# Minibinder variants against a Nostoc peptidase M15A C-terminal domain-containing protein

Target sequence: MNLIHELCTCSNTYRKHEDLIKNPYPENPESTVALIYLISEIIQPTINKFGLENFKLTYGFCSKDLLRFLKREGSRICPEVDQHLAYEINNRGNYYCKHQGSACDFQVVGIDSRKVIDYLKTLNYDSIYYYGSDKPVHVSWAEAPRRKIWEFTASNTPRPYSNFQAF

Starting binder sequence: GFHYDEALAKRLAKEYLRKRGYDLDVVKHSPEFPAVVARALANYDSDNPYMADILYYLLSQMTQEDKREFFRLALEIIRERAQ

Computed backbone of the complex, before any changes:
């Protein structure tokens, strides 16, 4: 049994290309610790709130092998800002991501993602990305959380999230 | 979904600490608990498929203050080993 297994293997990219992505797991133990805090501080409370059967991970940990595969396939991934890489270290000995922590993307089946974010705001979150009421939510954990919530428009341009509707 | 067997993780966590000279039921009440767990990470066994489960269970036994202290100590130890 491996608690972080689903975070490392949940993406469609990994599942479709398991034979080409040899190691989906952390190489740096700091990443494992950060993932455990993401589970403890964010994921488990969310599962408790909405029910395990409704919680669907869509992305989690990005290993060095997964990153290598994504770059080979022409992905526009930007490692310097991608907290899915957690504390992984490049070949020069530097962390890939400037904002060390951990992250996952998930959806709660049948629940408006704005309601999911309302709950996440009560937790020790670092950042949250909103993509729409019927889309997965991105959430990160960090030791020194920034507590920023961003909304991504159809043009994929981020802006500060607002749950207020004008009358 | 997520698969976490708390009863198994607890048993493995108790055995992990016992091999290192600690009784979990006693040490978890000590102010040194986060440091004890962090030092146990100094011997992190990447081949143990349950290390994440063990660590997660041990965190569940910590106060919020202990969890913050543990993260700082754990990363410090991991970084020192990497040098």
């Amino acid at each position: 049994m491996n608690l972080i297994h689903e975070l490392c293997t949940c993406s469609n990219t990994y599942r479709k290309h398991e034979d080409l992505i040899k190691n989906p797991y952390p190489e740096n133990p700091e990443s494992t610790v950060a993932l455990i805090y993401l589970i403890s501080e964010i994921i488990q409370p969310t599962i408790n709130k909405f029910g395990l059967e409704n919680f669907k991970l869509t992305y989690g940990f990005c290993s060095k092998d997964l990153l290598r595969f994504l770059k080979r396939e022409g992905s526009r991934i930007c490692p310097e800002v991608d907290q899915h890489l957690a504390y992984e270290i490049n070949n020069r000995g530097n962390y890939y991501c400037k904002h060390q922590g951990s992250a996952c993307d998930f959806q709660v089946v049948g629940i408006d993602s704005r309601k999911v974010i309302d709950y996440l705001k009560t937790l020790n979150y670092d950042s949250i990305y909103y993509y729409g009421s019927d889309k997965p939510v991105h959430v990160s954990w960090a030791e020194a959380p920034r507590r920023k919530i961003w909304e991504f428009t159809a043009s994929n341009t981020p802006r500060p999230y607002s749950n207020f509707q004008a009358f | 979904g997520f698969h976490y067997d708390e009863a198994l993780a607890k048993r493995l966590a108790k055995e992990y600490l016992r091999k290192r000279g600690y009784d979990l039921d006693v040490v978890k009440h000590s102010p040194e608990f986060p440091a004890v767990v962090a030092r146990a990470l100094a011997n992190y066994d990447s081949d143990n498929p349950y290390m994440a489960d063990i660590l997660y269970y041990l965190l569940s036994q910590m106060t919020q203050e202990d969890k913050r202290e543990f993260f700082r100590l754990a990363l410090e130890i991991i970084r020192e080993r990497a040098q």

All structures and effects on binding described here are computational predictions, not laboratory measurements.

## Tyr50Gln

Binder Tyr50, in helix 4, rests against target Met1. When Tyr50Gln is applied, predicted binding stays about the same. Gln50 makes no consistent contact with the target, which suggests that the ring's contact with Met1 is dispensable. The starting design is retained.

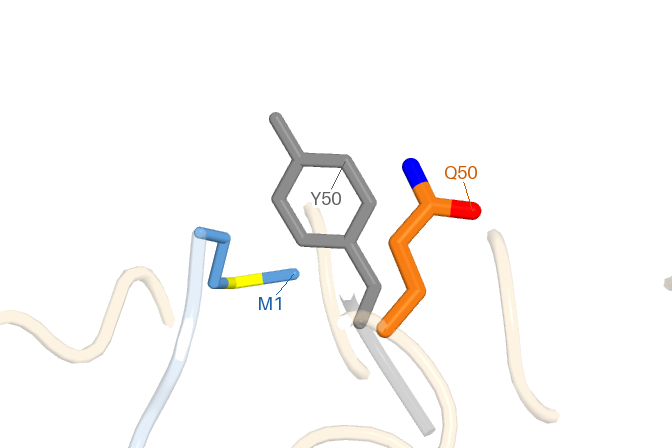
Tyr50Gln near target Met1, with the old side chain in gray, the new one in orange and the target in blue. Each close-up shows one of several predicted models, with close polar atoms joined by dashes; the discussion ignores those that don't recur across predictions.

## His3Arg

His3, in the binder's N-terminal loop, only grazes target Met1 and Leu3. His3Arg can be called neutral for predicted binding and is not adopted. Arg3 lies against target Met1, but this contact at the chain's end appears to add little.

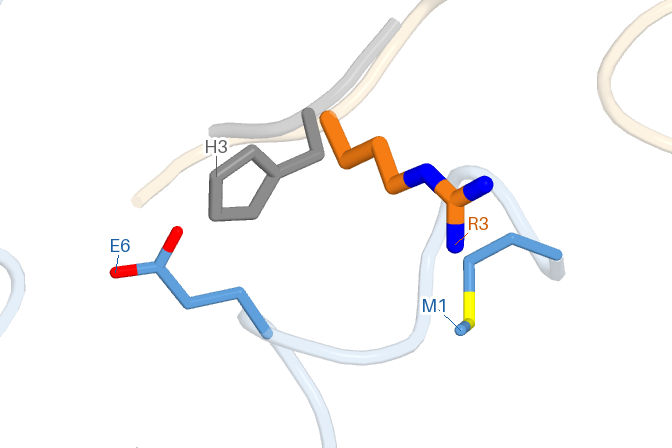
His3Arg with target Met1 and Glu6.

## Asp5Trp

Binder Asp5, in the same loop, contacts target Met1. With Asp5Trp, the variant is expected to bind far more poorly than the starting design. It cannot be placed reliably on the target, so no contacts explain the loss. A bulky indole replacing a small carboxylate may disturb the loop.

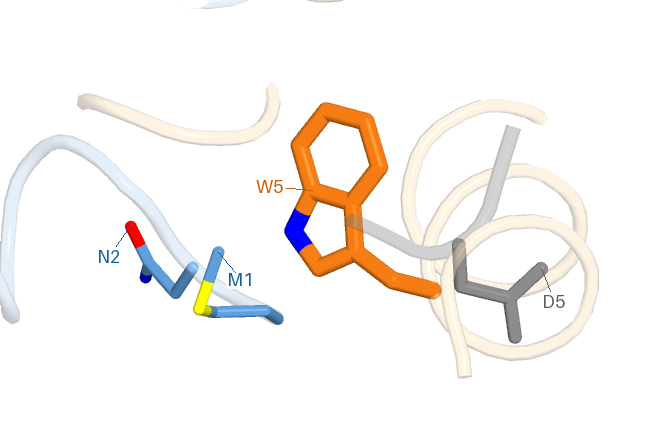
Asp5Trp with target Met1 and Asn2.

## Phe71Asp

Binder Phe71, in helix 5, sits among target Val33, Tyr37, Tyr87, Trp141 and Glu143, and its backbone hydrogen-bonds to Tyr37. When Phe71Asp is introduced, binding is predicted to weaken sharply. The resulting complex is uncertain, but a short, charged side chain probably cannot fill this largely nonpolar pocket and is costly to bury.

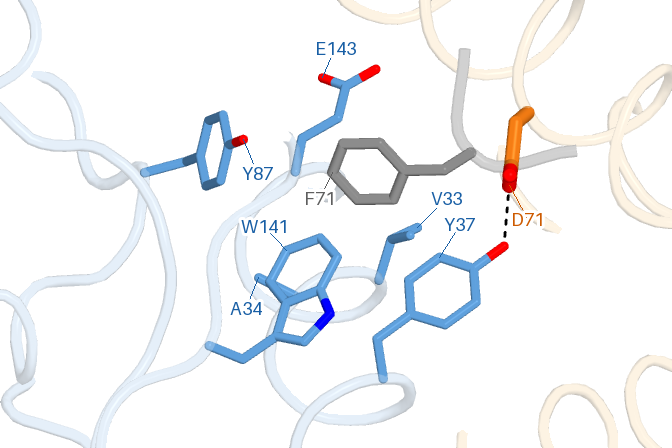
Phe71Asp with target Val33, Tyr37, Tyr87, Trp141 and Glu143.

## Phe2Val

Binder Phe2 reaches from the N-terminal loop to target Leu7, Ile39, Ile43, Ile47 and Leu57, with a backbone hydrogen bond to target Glu6. Phe2Val counts as a large loss for predicted binding. No dependable binding mode emerges. Valine is also hydrophobic, but is presumably too short to reach into this aliphatic pocket.

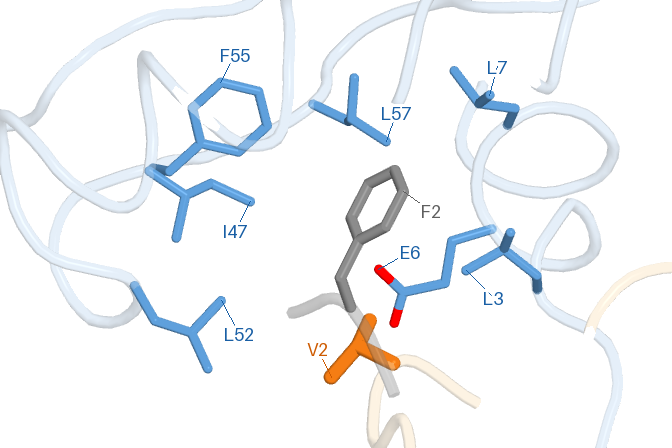
Phe2Val, laid onto the earlier design's pose, with target Leu3, Glu6, Leu7, Ile47, Leu52, Phe55 and Leu57.

## Arg79Lys

Binder Arg79, in helix 5, forms a salt bridge with target Glu30 and a hydrogen bond to target Tyr95. Arg79Lys gives a poorer predicted binder than the starting design. Lys79 still touches Glu30 but makes neither polar interaction, and the salt bridge from binder Lys67 to target Glu41 also disappears. Positive charge alone seems insufficient without the reach and multiple donors of the guanidinium group.

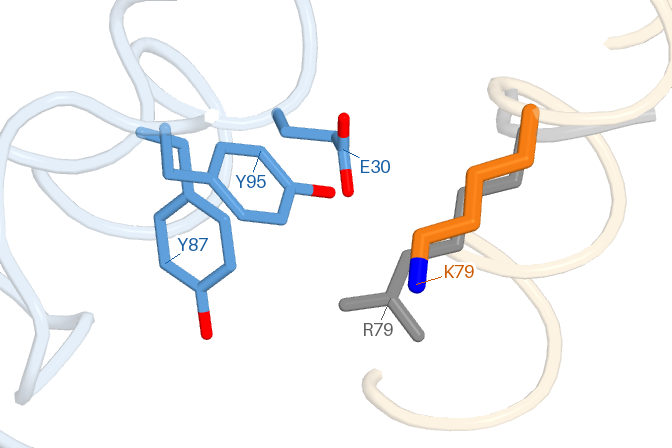
Arg79Lys with target Glu30, Tyr87 and Tyr95.

## Tyr56Ile

Binder Tyr56, in helix 4, lies against target Leu3, Ile36, Ile39 and Ser40. When Tyr56Ile is applied, binding is predicted to strengthen, and this variant becomes the best design so far. Ile56 touches only Ile39 and Ser40, while binder Phe2 and Tyr4 gain packing against target Glu6 and Gln44, respectively. The smaller nonpolar side chain may let the N-terminal loop settle more closely. Subsequent variants carry Ile56.

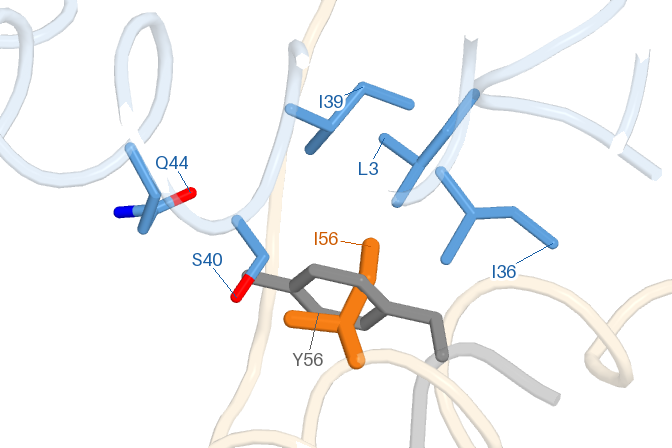
Tyr56Ile with target Leu3, Ile36, Ile39, Ser40 and Gln44.

## Phe71Tyr

Phe71Tyr adds a hydroxyl to the binder ring that sits among target Val33, Tyr37, Tyr87, Trp141 and Glu143. The mutation rates as a loss for predicted binding. Tyr71 keeps most of these contacts and hydrogen-bonds to Tyr87, but binder Leu59 and Leu75 lose their packing against target Tyr37 and Tyr87, respectively. Accommodating the hydroxyl may cost more than the new bond returns.

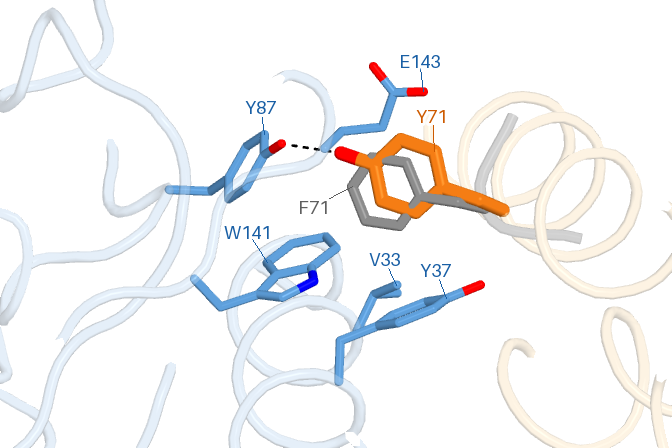
Phe71Tyr with target Val33, Tyr37, Tyr87, Trp141 and Glu143.

## Leu41Gln

Binder Leu41, in helix 3, makes only marginal contact with target Val33. With Leu41Gln, the binder is expected to fall far below the best design so far. Gln41 has no persistent target contact, and the binder shifts, its Phe2 leaving target Leu3, Glu6 and Ile39 for Tyr25. Leucine may support the helical packing that positions the interface, a role poorly suited to a polar amide.

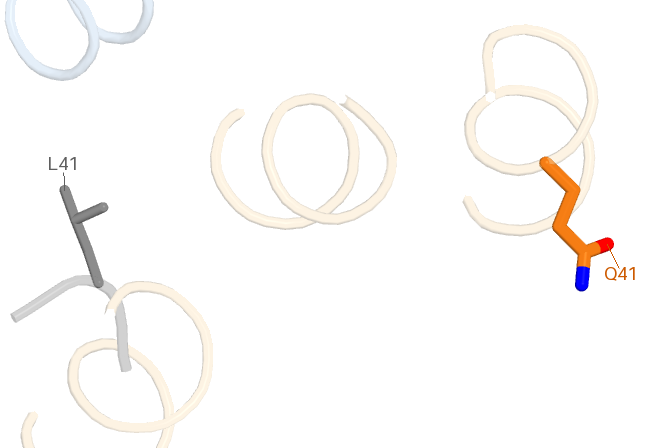
Leu41Gln, with the old binder laid onto the new pose and no target residue close enough to be drawn.

## Ile78Met

Binder Ile78, in helix 5, contacts target Pro29 and Glu30. When Ile78Met is introduced, predicted binding weakens greatly. Met78 retains Pro29 but loses Glu30, while binder Leu59 gains contact with target Ser40. These small changes do not fully explain the drop, although flexible methionine may fit less snugly than branched isoleucine.

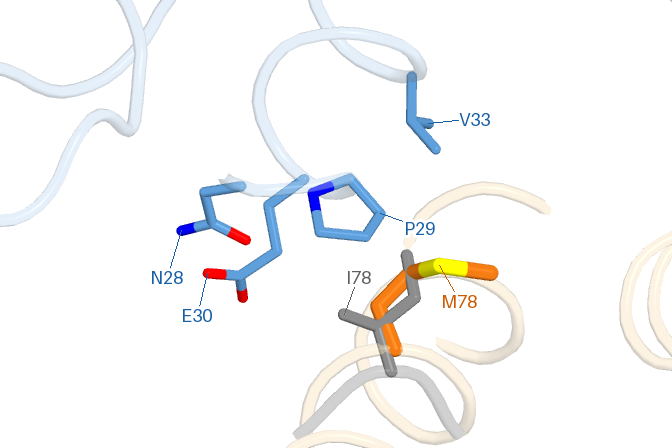
Ile78Met with target Asn28, Pro29, Glu30 and Val33.

## Ile78Lys

Ile78Lys places a positive charge where the binder's isoleucine meets target Pro29 and Glu30. It amounts to a severe loss for predicted binding. The complex cannot be modelled with confidence. As with methionine, a long, unbranched side chain may be a poor substitute for compact packing, even with a glutamate nearby.

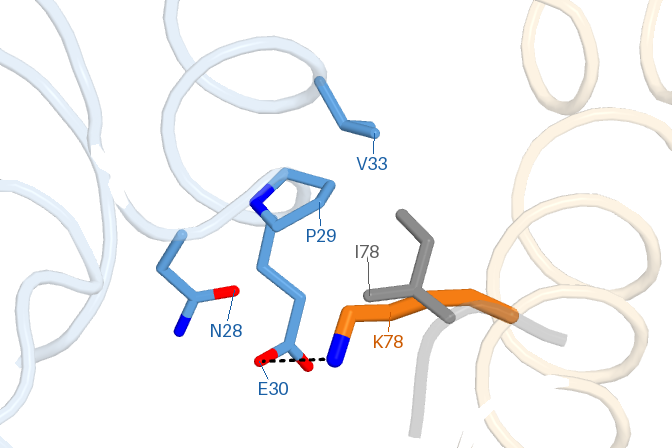
Ile78Lys with target Asn28, Pro29, Glu30 and Val33.

## Phe71Arg

Phe71Arg replaces the binder ring that touches target Val33, Tyr37, Tyr87, Trp141 and Glu143 with a cation. The variant is predicted to be a far poorer binder than the best design so far. Arg71 forms a salt bridge with Glu143 and still touches Trp141, but loses Val33, Tyr37 and Tyr87. Binder Leu75 and Ile78 also lose contacts. The ion pair apparently cannot replace the phenyl ring's nonpolar fit.

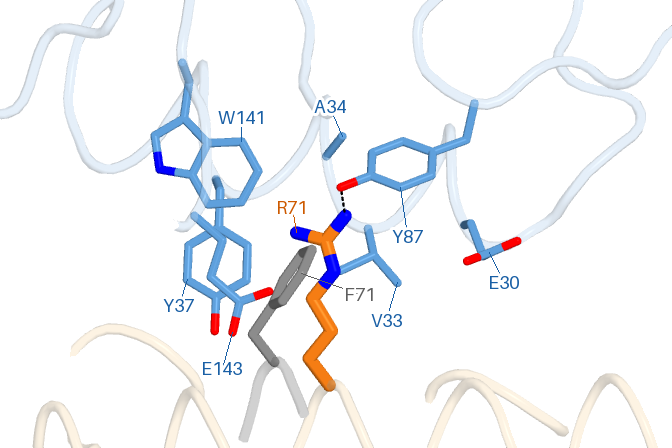
Phe71Arg with target Val33, Tyr37, Tyr87, Trp141 and Glu143.

## Asp53Ser

Binder Asp53, in helix 4, hydrogen-bonds to the backbone of target Leu3 in the starting design, but only brushes that residue in the best design so far. When Asp53Ser is applied, binding is expected to remain essentially unchanged. Ser53 lightly touches target Met1 and Leu3, suggesting that the carboxylate contributes little here. The mutation is not kept.

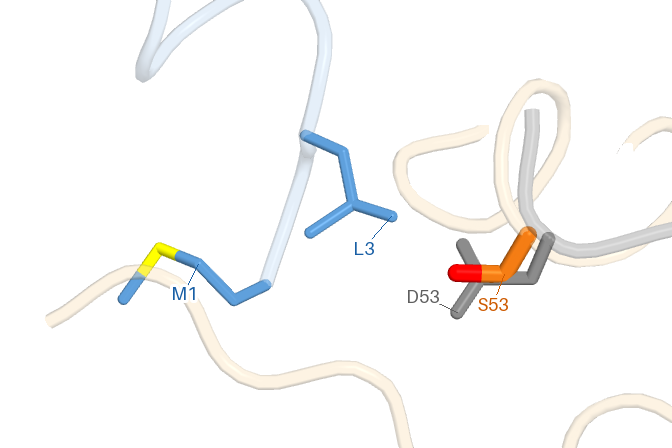
Asp53Ser with target Met1 and Leu3.

## Phe70Tyr

Binder Phe70, in helix 5, leans on target Tyr37. Phe70Tyr counts as a gain for predicted binding and joins Tyr56Ile in the best design so far. Tyr70 keeps the Tyr37 contact, and binder Tyr44 now meets target Thr32. That contact also appears in variants that do not improve, so the cause is unclear. The hydroxyl may suit a partly exposed position.

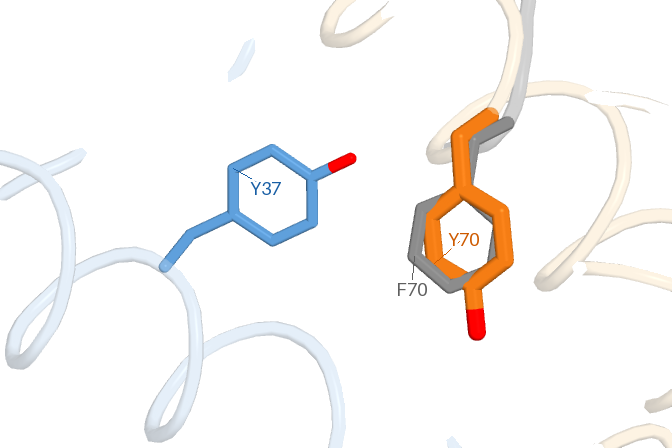
Phe70Tyr with target Tyr37.

## Asp53Glu

Asp53Glu lengthens a binder side chain that now skims target Met1 and Leu3. In predicted binding, the variant is on par with the best design so far and is not adopted. Glu53 packs against Leu3, and binder Lys67 gains packing against target Glu41. Together with the serine variant, this suggests a tolerant, peripheral position.

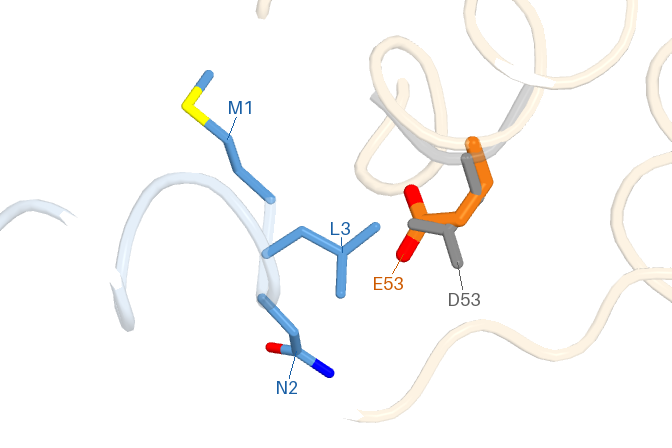
Asp53Glu with target Met1, Asn2 and Leu3.

## Tyr56Ile/Phe70Tyr

The best design overall carries Tyr56Ile/Phe70Tyr. It has a confidently modelled interface and is predicted to bind far better than the starting design.

Final binder sequence: GFHYDEALAKRLAKEYLRKRGYDLDVVKHSPEFPAVVARALANYDSDNPYMADILIYLLSQMTQEDKREYFRLALEIIRERAQ

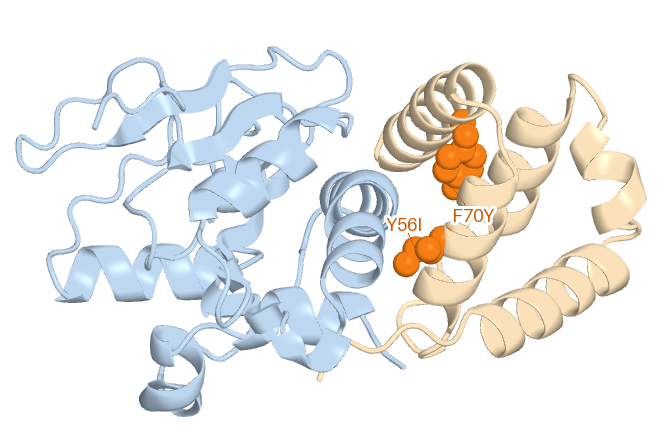
The final complex, with the target in pale blue, the binder in pale orange and the Tyr56Ile/Phe70Tyr side chains as orange spheres.

The predictions favor two phenylalanine anchors on the binder: Phe2 in the aliphatic pocket around target Leu7, Ile43 and Leu57, and Phe71 among target Val33, Tyr37, Tyr87 and Trp141. Along the target's helix, they favor compact, branched isoleucine at binder positions 56 and 78, and tyrosine at position 70 against target Tyr37. Binder Arg79 supplies polar interactions with target Glu30 and Tyr95, while binder Lys67, not itself varied, pairs with target Glu41.

Binder positions 3, 50 and 53 tolerate the substitutions examined. The predictions disfavor shrinking Phe2, placing tryptophan at position 5, making Leu41 polar, introducing a charge or hydroxyl at 71, using a long, flexible side chain at 78, or substituting lysine at 79. At position 71 in particular, they favor preserving nonpolar packing over gaining a hydrogen bond or salt bridge.